User: What is the target?

Advisor: It is the Jg14371 protein of the speckled wood butterfly, Pararge aegeria aegeria, or possibly one domain of it.

User: Here is the target sequence: MTEHFGTGSMLLKMGIFDDPTCRACNEDVESMEHLLRECDGLAKKRLELLGVAYPQPEDYCASNLKASIKLLEWIFEAI

And here is the starting design, a 68-residue minibinder: SMNRKFALFLEGAGLIYRPVKAKEGKLSKKTRQLIIDSVERIYKRYRKQLSSANKRRYRDLIAKIQSP

Predicted complex (target, then binder):
Amino acid sequence: MTEHFGTGSMLLKMGIFDDPTCRACNEDVESMEHLLRECDGLAKKRLELLGVAYPQPEDYCASNLKASIKLLEWIFEAI
Amino acid sequence: SMNRKFALFLEGAGLIYRPVKAKEGKLSKKTRQLIIDSVERIYKRYRKQLSSANKRRYRDLIAKIQSP
Repeated sequence: MTEHFGTGSMLLKMGIFDDPTCRACNEDVESMEHLLRECDGLAKKRLELLGVAYPQPEDYCASNLKASIKLLEWIFEAI
Repeated sequence: SMNRKFALFLEGAGLIYRPVKAKEGKLSKKTRQLIIDSVERIYKRYRKQLSSANKRRYRDLIAKIQSP
């Protein structure tokens, strides 16, 4: 453990970088790919809005676009 | 923070746009406008809280979606 890693970690904690852990499931990195298809914490909402709890990329098609946008906006407000 | 939330929102819009464009080829003006309307509405609501980087990301995404 070098002083650079310890010093760098302390500087990062002082507001330069956000904690990447998913706030909806606390189990993985919070990315929109994770939130849209994989995150267990959003499975119920995705089922409600899209009709499928763990969508494939193709489930975000034009026939689902309005529902996809609603989900995106909901995630924005919720997290 | 609002900047984190908005960056994720822009990422999501791009991810939704990509599969829709790929599956259907060229998107119609109406379809592109649905995504643009949502992104623009949120941008305008929170613009004063957004970083310069996020404002640039917003402009880049809108330009990409508007490009045929």

Where does it sit?

Advisor: Its first two helices lie against a largely helical site. The target offers nonpolar side chains there, including Met32, Leu65, Leu72 and Phe76, alongside charged ones such as Arg23, Glu30 and Glu73. All structures here are computed, as is every verdict on binding; nothing is measured.

User: The first candidate changes the binder's Phe9 to Ile and Arg41 to Met. Phe9, in helix 1, rests on target Leu72, Glu73 and Phe76, while Arg41, in helix 2, forms a salt bridge with Glu73. Is this a poorer binder than the starting design?

Advisor: Yes, it is predicted to be poorer. Ile9 keeps target Leu72 and Phe76 but loses Glu73, which Met41 only grazes. Either the smaller side chain or the missing charge pair could be responsible. The starting design remains the current lead.

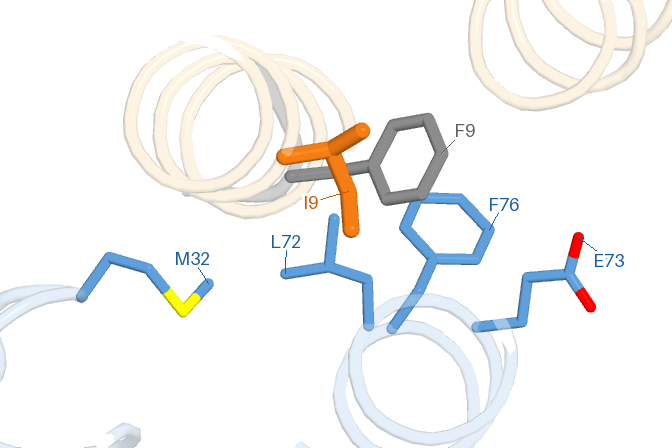
Phe9 to Ile near target Leu72, Glu73 and Phe76, with the old side chain gray, the new one orange and target residues blue. The close-ups each come from a single predicted structure, whose polar contacts are dashed; the discussion ignores those that don't recur across predictions.

User: Binder Gly12, in helix 1, lightly brushes target Met32, Leu36 and Leu72. Does Gly12 to Asp weaken or strengthen the association?

Advisor: It greatly weakens the predicted association, and no reliable bound arrangement emerges. A carboxylate probably finds neither room nor a partner among those nonpolar residues.

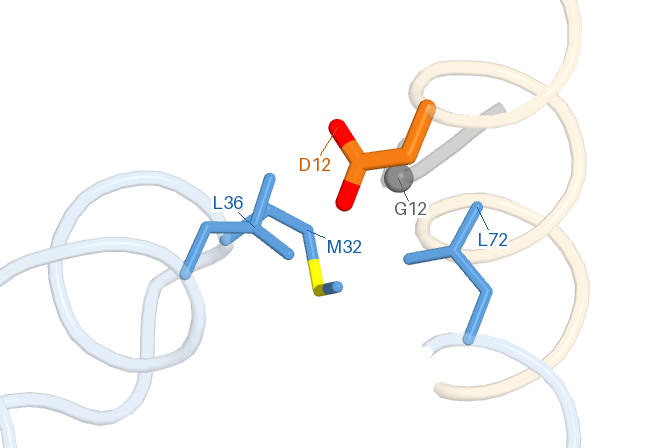
Gly12 to Asp near target Met32, Leu36 and Leu72.

User: Next door, binder Ala13 just reaches target Leu72. Classify binding after Ala13 to Gly as increased, decreased or unchanged.

Advisor: Sharply decreased in the prediction, with the binder's placement uncertain. So light a contact hardly explains that, but glycine's flexibility may destabilize helix 1.

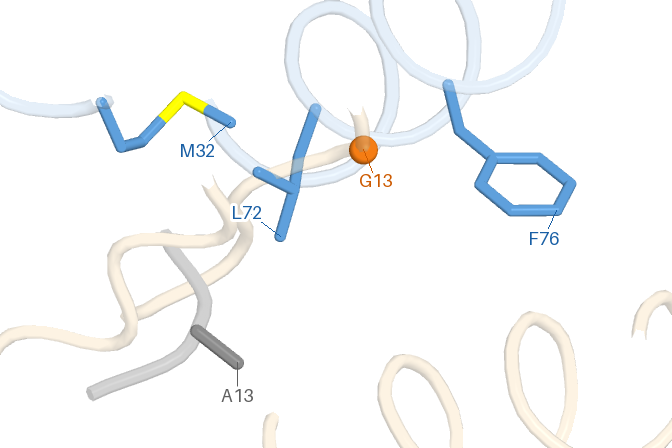
Ala13 to Gly, laid onto the earlier design's pose, near target Met32, Leu72 and Phe76.

User: Binder Arg4, early in helix 1, pairs with target Glu30 but lies near the similarly charged Arg23. Claim: Arg4 to Trp binds better than the current lead. Agree or disagree?

Advisor: Disagree; it is expected to bind worse. Trp4 lies against target Phe17, Arg23, Glu30 and Ile79, while binder Leu8 loses touch with Glu30. The added packing apparently cannot replace the salt bridge.

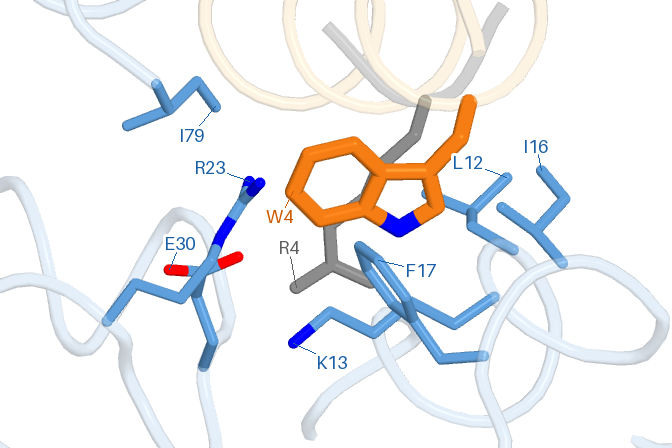
Arg4 to Trp near target Phe17, Arg23, Glu30 and Ile79.

User: Take binder Phe9 to Lys together with Gly12 to Asp. The original residues both touch target Leu72 and its neighbours. Does the pair improve binding, or is it a liability?

Advisor: It is a severe predicted liability, leaving no trustworthy docking. Asp12 alone is already very damaging, so this says little about Lys9.

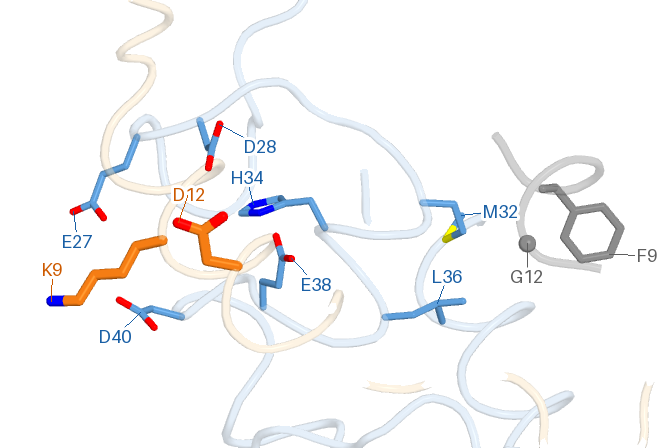
Phe9 to Lys and Gly12 to Asp, laid onto the earlier design's pose, with target Met32, His34 and Leu36.

User: What about binder Gly12 to Trp, where the glycine skims target Met32, Leu36 and Leu72? Is that a poorer binder than the current lead?

Advisor: Yes, far poorer as modelled, and its position on the target is unresolved. A nonpolar ring fares badly too, which suggests a shortage of space.

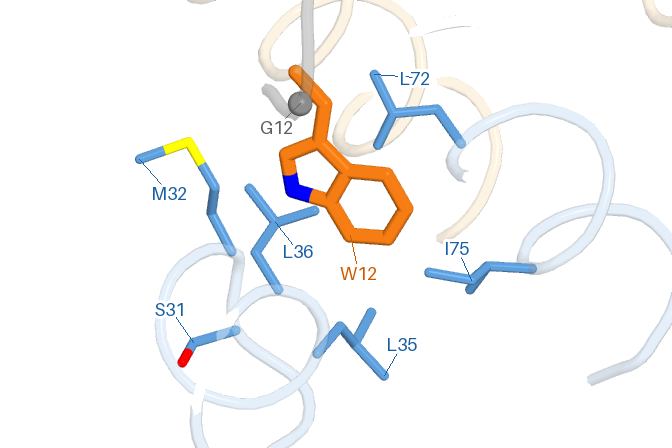
Gly12 to Trp near target Met32, Leu35, Leu36 and Leu72.

User: Binder Ser38, in helix 2, hydrogen-bonds to target Glu73. Does Ser38 to Tyr weaken or strengthen the association?

Advisor: It weakens the computed association greatly. Tyr38 contacts target Ile69 and Glu73 and bonds to the latter's backbone. However, binder Phe9 loses target Leu72 and Glu73, and binder Leu34 loses target Lys66. The bulky ring seems to push its neighbours away.

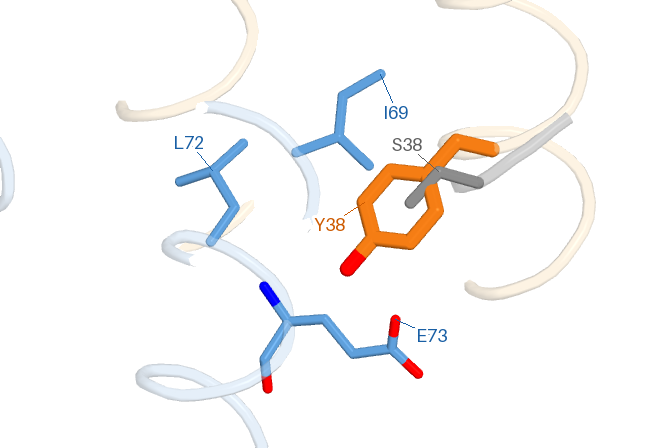
Ser38 to Tyr near target Ile69, Leu72 and Glu73.

User: Binder Ala53, in helix 3, has no consistent contact with the target. How would you classify Ala53 to Leu?

Advisor: Predicted binding is essentially unchanged. Leu53 also stays clear of the target, so its larger side chain presumably has nothing to grip. The current lead stands.

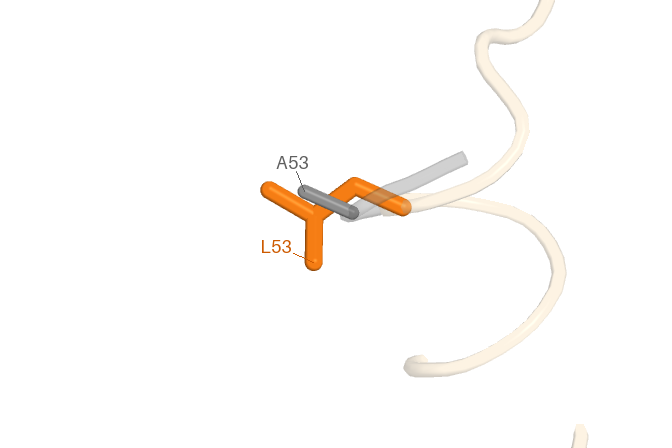
Ala53 to Leu, with no target residue close enough to be drawn.

User: Binder Arg45, in helix 2, only grazes target Glu77. Claim: Arg45 to Asn makes a better binder. Do you agree?

Advisor: No, it is predicted to be about equal and is not kept. Asn45 makes no lasting target contact, suggesting that the arginine contributes little in this design.

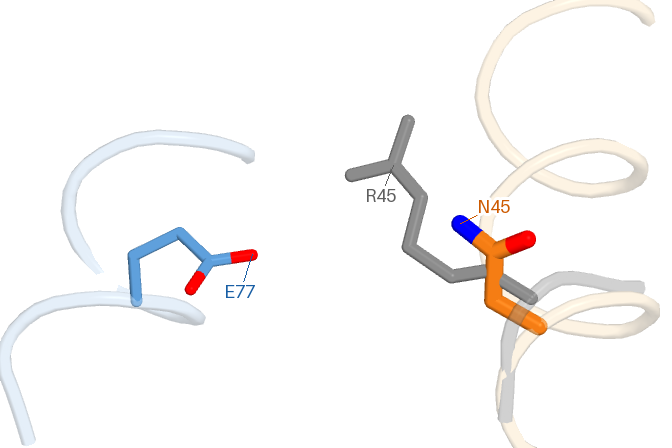
Arg45 to Asn near target Glu77.

User: Return to binder Gly12, facing target Met32, Leu36 and Leu72. Is Gly12 to Asn an improvement or a liability?

Advisor: A large liability in the prediction, again without a dependable bound structure. Charged, aromatic and neutral polar replacements all fare badly, so the likeliest explanation is that the helix lies too close to the target to fit them.

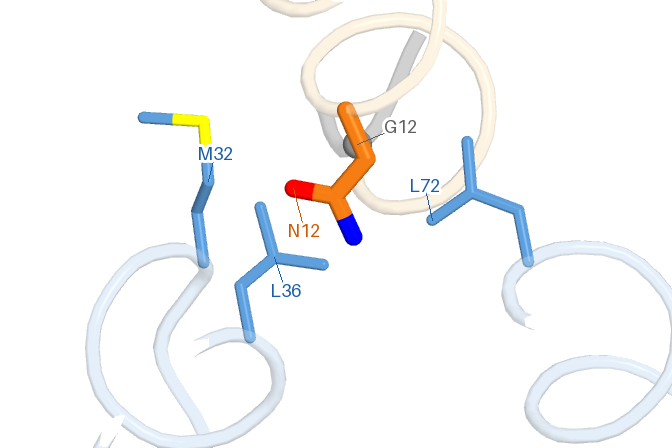
Gly12 to Asn near target Met32, Leu36 and Leu72.

User: This candidate combines Gly14 to Ala and Thr31 to Asp. Binder Gly14, in helix 1, has no regular target contact, and Thr31, in helix 2, brushes target Leu65. Is it a poorer binder?

Advisor: No, it is predicted to be better, and it becomes the current lead. Asp31 sits more firmly against target Leu65. Ala14 stays off the target but may steady its helix, since alanine favors helices more than glycine does. This comparison cannot credit either change alone.

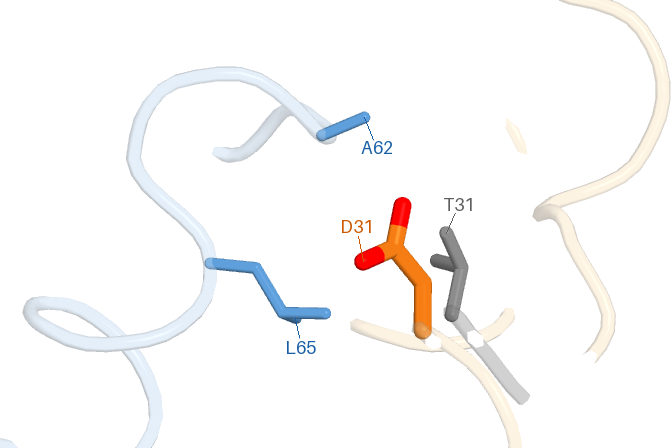
Thr31 to Asp near target Ala62 and Leu65.

User: Now change binder Asp31 to Thr and Lys64 to Glu. Asp31 rests on target Leu65, while Lys64, in helix 3, stays off the target. Does this weaken or strengthen the association?

Advisor: Neither, according to the prediction. Thr31 returns to a glancing contact with target Leu65, and Glu64 does not engage the target. That hints that Ala14 supplies the earlier gain, although Glu64 could be masking a loss. The current lead keeps Ala14 and Asp31.

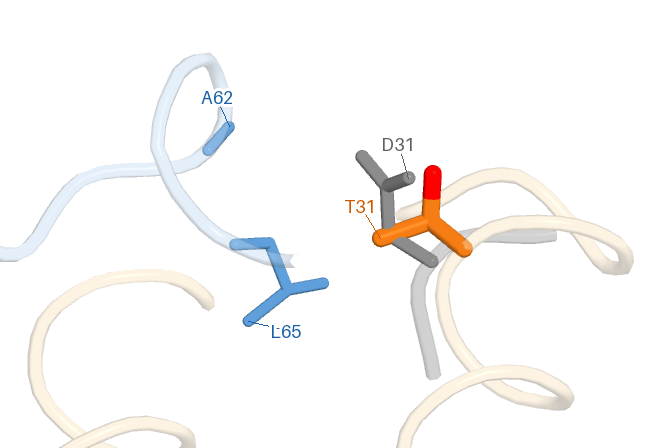
Asp31 to Thr near target Ala62 and Leu65.

User: Binder Lys5, in helix 1, lies against target Phe76 and Ile79 and hydrogen-bonds to the backbone of Phe76. Is binding increased, decreased or unchanged by Lys5 to Glu?

Advisor: Increased, as modelled. Glu5 gives up the backbone bond but keeps both packing partners and forms a salt bridge with target Arg23. A negative charge probably suits this spot, especially with binder Arg4 also near that arginine. Glu5 joins Ala14 and Asp31 in the current lead.

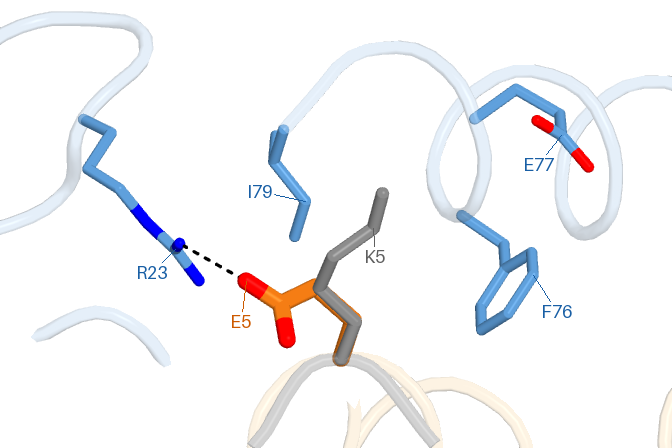
Lys5 to Glu near target Arg23, Phe76 and Ile79.

User: Binder Ile42, in helix 2, sits against target Phe76. Claim: Ile42 to Asp binds better than the current lead. Agree or disagree?

Advisor: Disagree; it is expected to bind far worse. Asp42 still touches target Phe76 but brings a negative charge near Glu73, and binder Phe6 loses its hold on Phe76. Repulsion and poorer nonpolar packing probably both contribute.

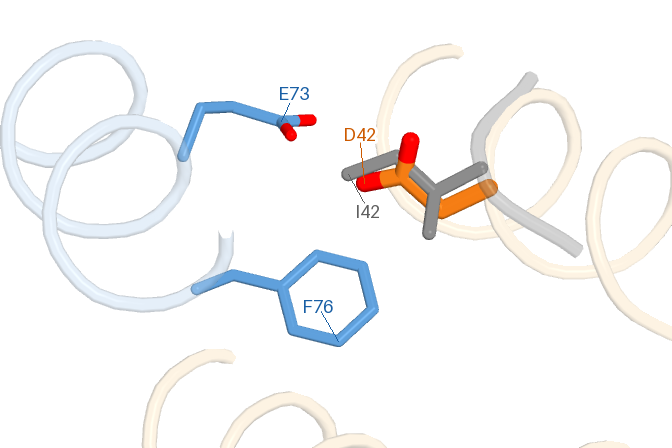
Ile42 to Asp near target Glu73 and Phe76.

User: Binder Glu5 pairs with target Arg23 and touches Phe76 and Ile79. Does Glu5 to Met help, or is it a liability?

Advisor: It is a major predicted liability. Met5 preserves the packing but cannot form the salt bridge, and binder Glu11 loses its hydrogen bond to the backbone of target Met32. Packing alone seems insufficient here: lysine adds a hydrogen bond and glutamate a charge pair, while methionine offers neither.

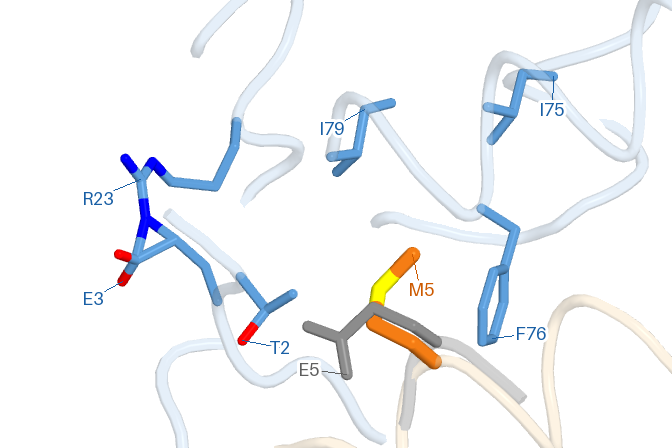
Glu5 to Met near target Arg23, Phe76 and Ile79.

User: Consider Leu8 to Gln with Ala13 to Ile, both in the binder's helix 1. Leu8 covers target Glu30, Ser31 and Met32, and Ala13 skims Leu72. Is this candidate a poorer binder?

Advisor: No, it is predicted to be roughly equivalent, and it is not carried forward. Gln8 hydrogen-bonds to target Glu30 and keeps Met32, while Ile13 presses against Leu72. Meanwhile, binder Glu5 loses target Ile79, and binder Glu11 loses its bond to the Met32 backbone. Gains and losses may cancel.

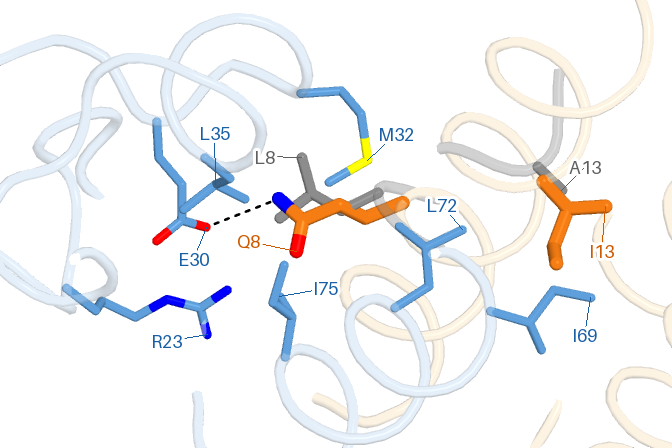
Leu8 to Gln and Ala13 to Ile near target Glu30, Met32 and Leu72.

User: Binder Phe9 spans target Leu72, Glu73 and Phe76. Does Phe9 to Lys, on its own, weaken or strengthen the association?

Advisor: It greatly weakens the modelled association. Lys9 retains only target Phe76, and binder Met2 slips off that residue. A flexible, charged chain probably cannot cover this patch as a broad ring does, which also fits the reduced contact seen with isoleucine.

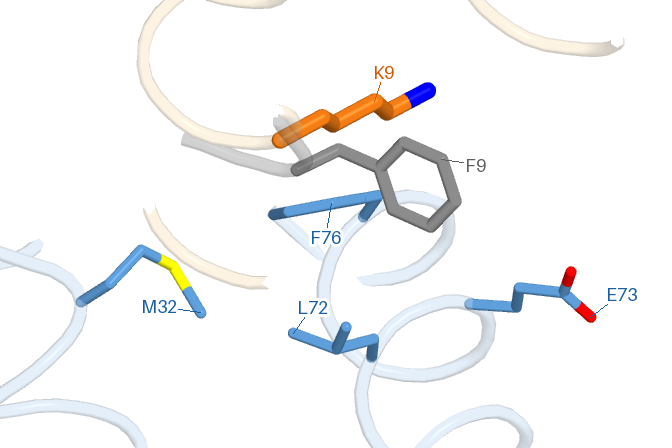
Phe9 to Lys near target Leu72, Glu73 and Phe76.

User: Which design comes out best overall?

Advisor: The one carrying Lys5 to Glu, Gly14 to Ala and Thr31 to Asp. It is predicted to bind far better than the start, with a confidently modelled interface.

Its sequence is: SMNREFALFLEGAALIYRPVKAKEGKLSKKDRQLIIDSVERIYKRYRKQLSSANKRRYRDLIAKIQSP

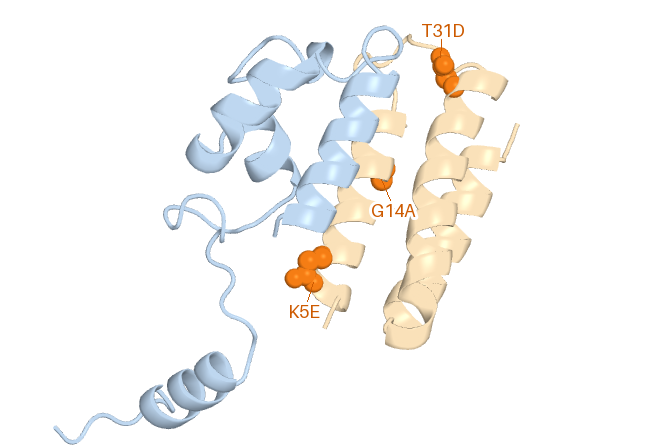
The whole final complex, with the target pale blue, the binder pale orange and side chains that differ from the start as orange spheres.

User: So what does this target want from a binder?

Advisor: The predictions favor nonpolar cover for target Leu72 and Phe76, notably an aromatic ring at binder position 9 and a hydrophobic side chain at 42. Binder Met2, Phe6, Ile16 and Tyr46 extend that cover, and Leu34 and Ile35 meet target Leu65, though these positions are untested.

Around that core, they favor complementary polar groups: binder Glu5 for target Arg23, Arg4 for Glu30, and a small Ser38 for Glu73. Binder Arg41 also pairs with Glu73, though its own contribution is not isolated. Helix 1 appears to need glycine at 12 and may benefit from alanine at 14, while positions 45 and 53 tolerate the changes tried.

The predictions argue against bulk at binder positions 12 and 38, glycine at 13, lysine at 9, an acid at 42, and trading the salt bridges at 4 and 5 for nonpolar packing.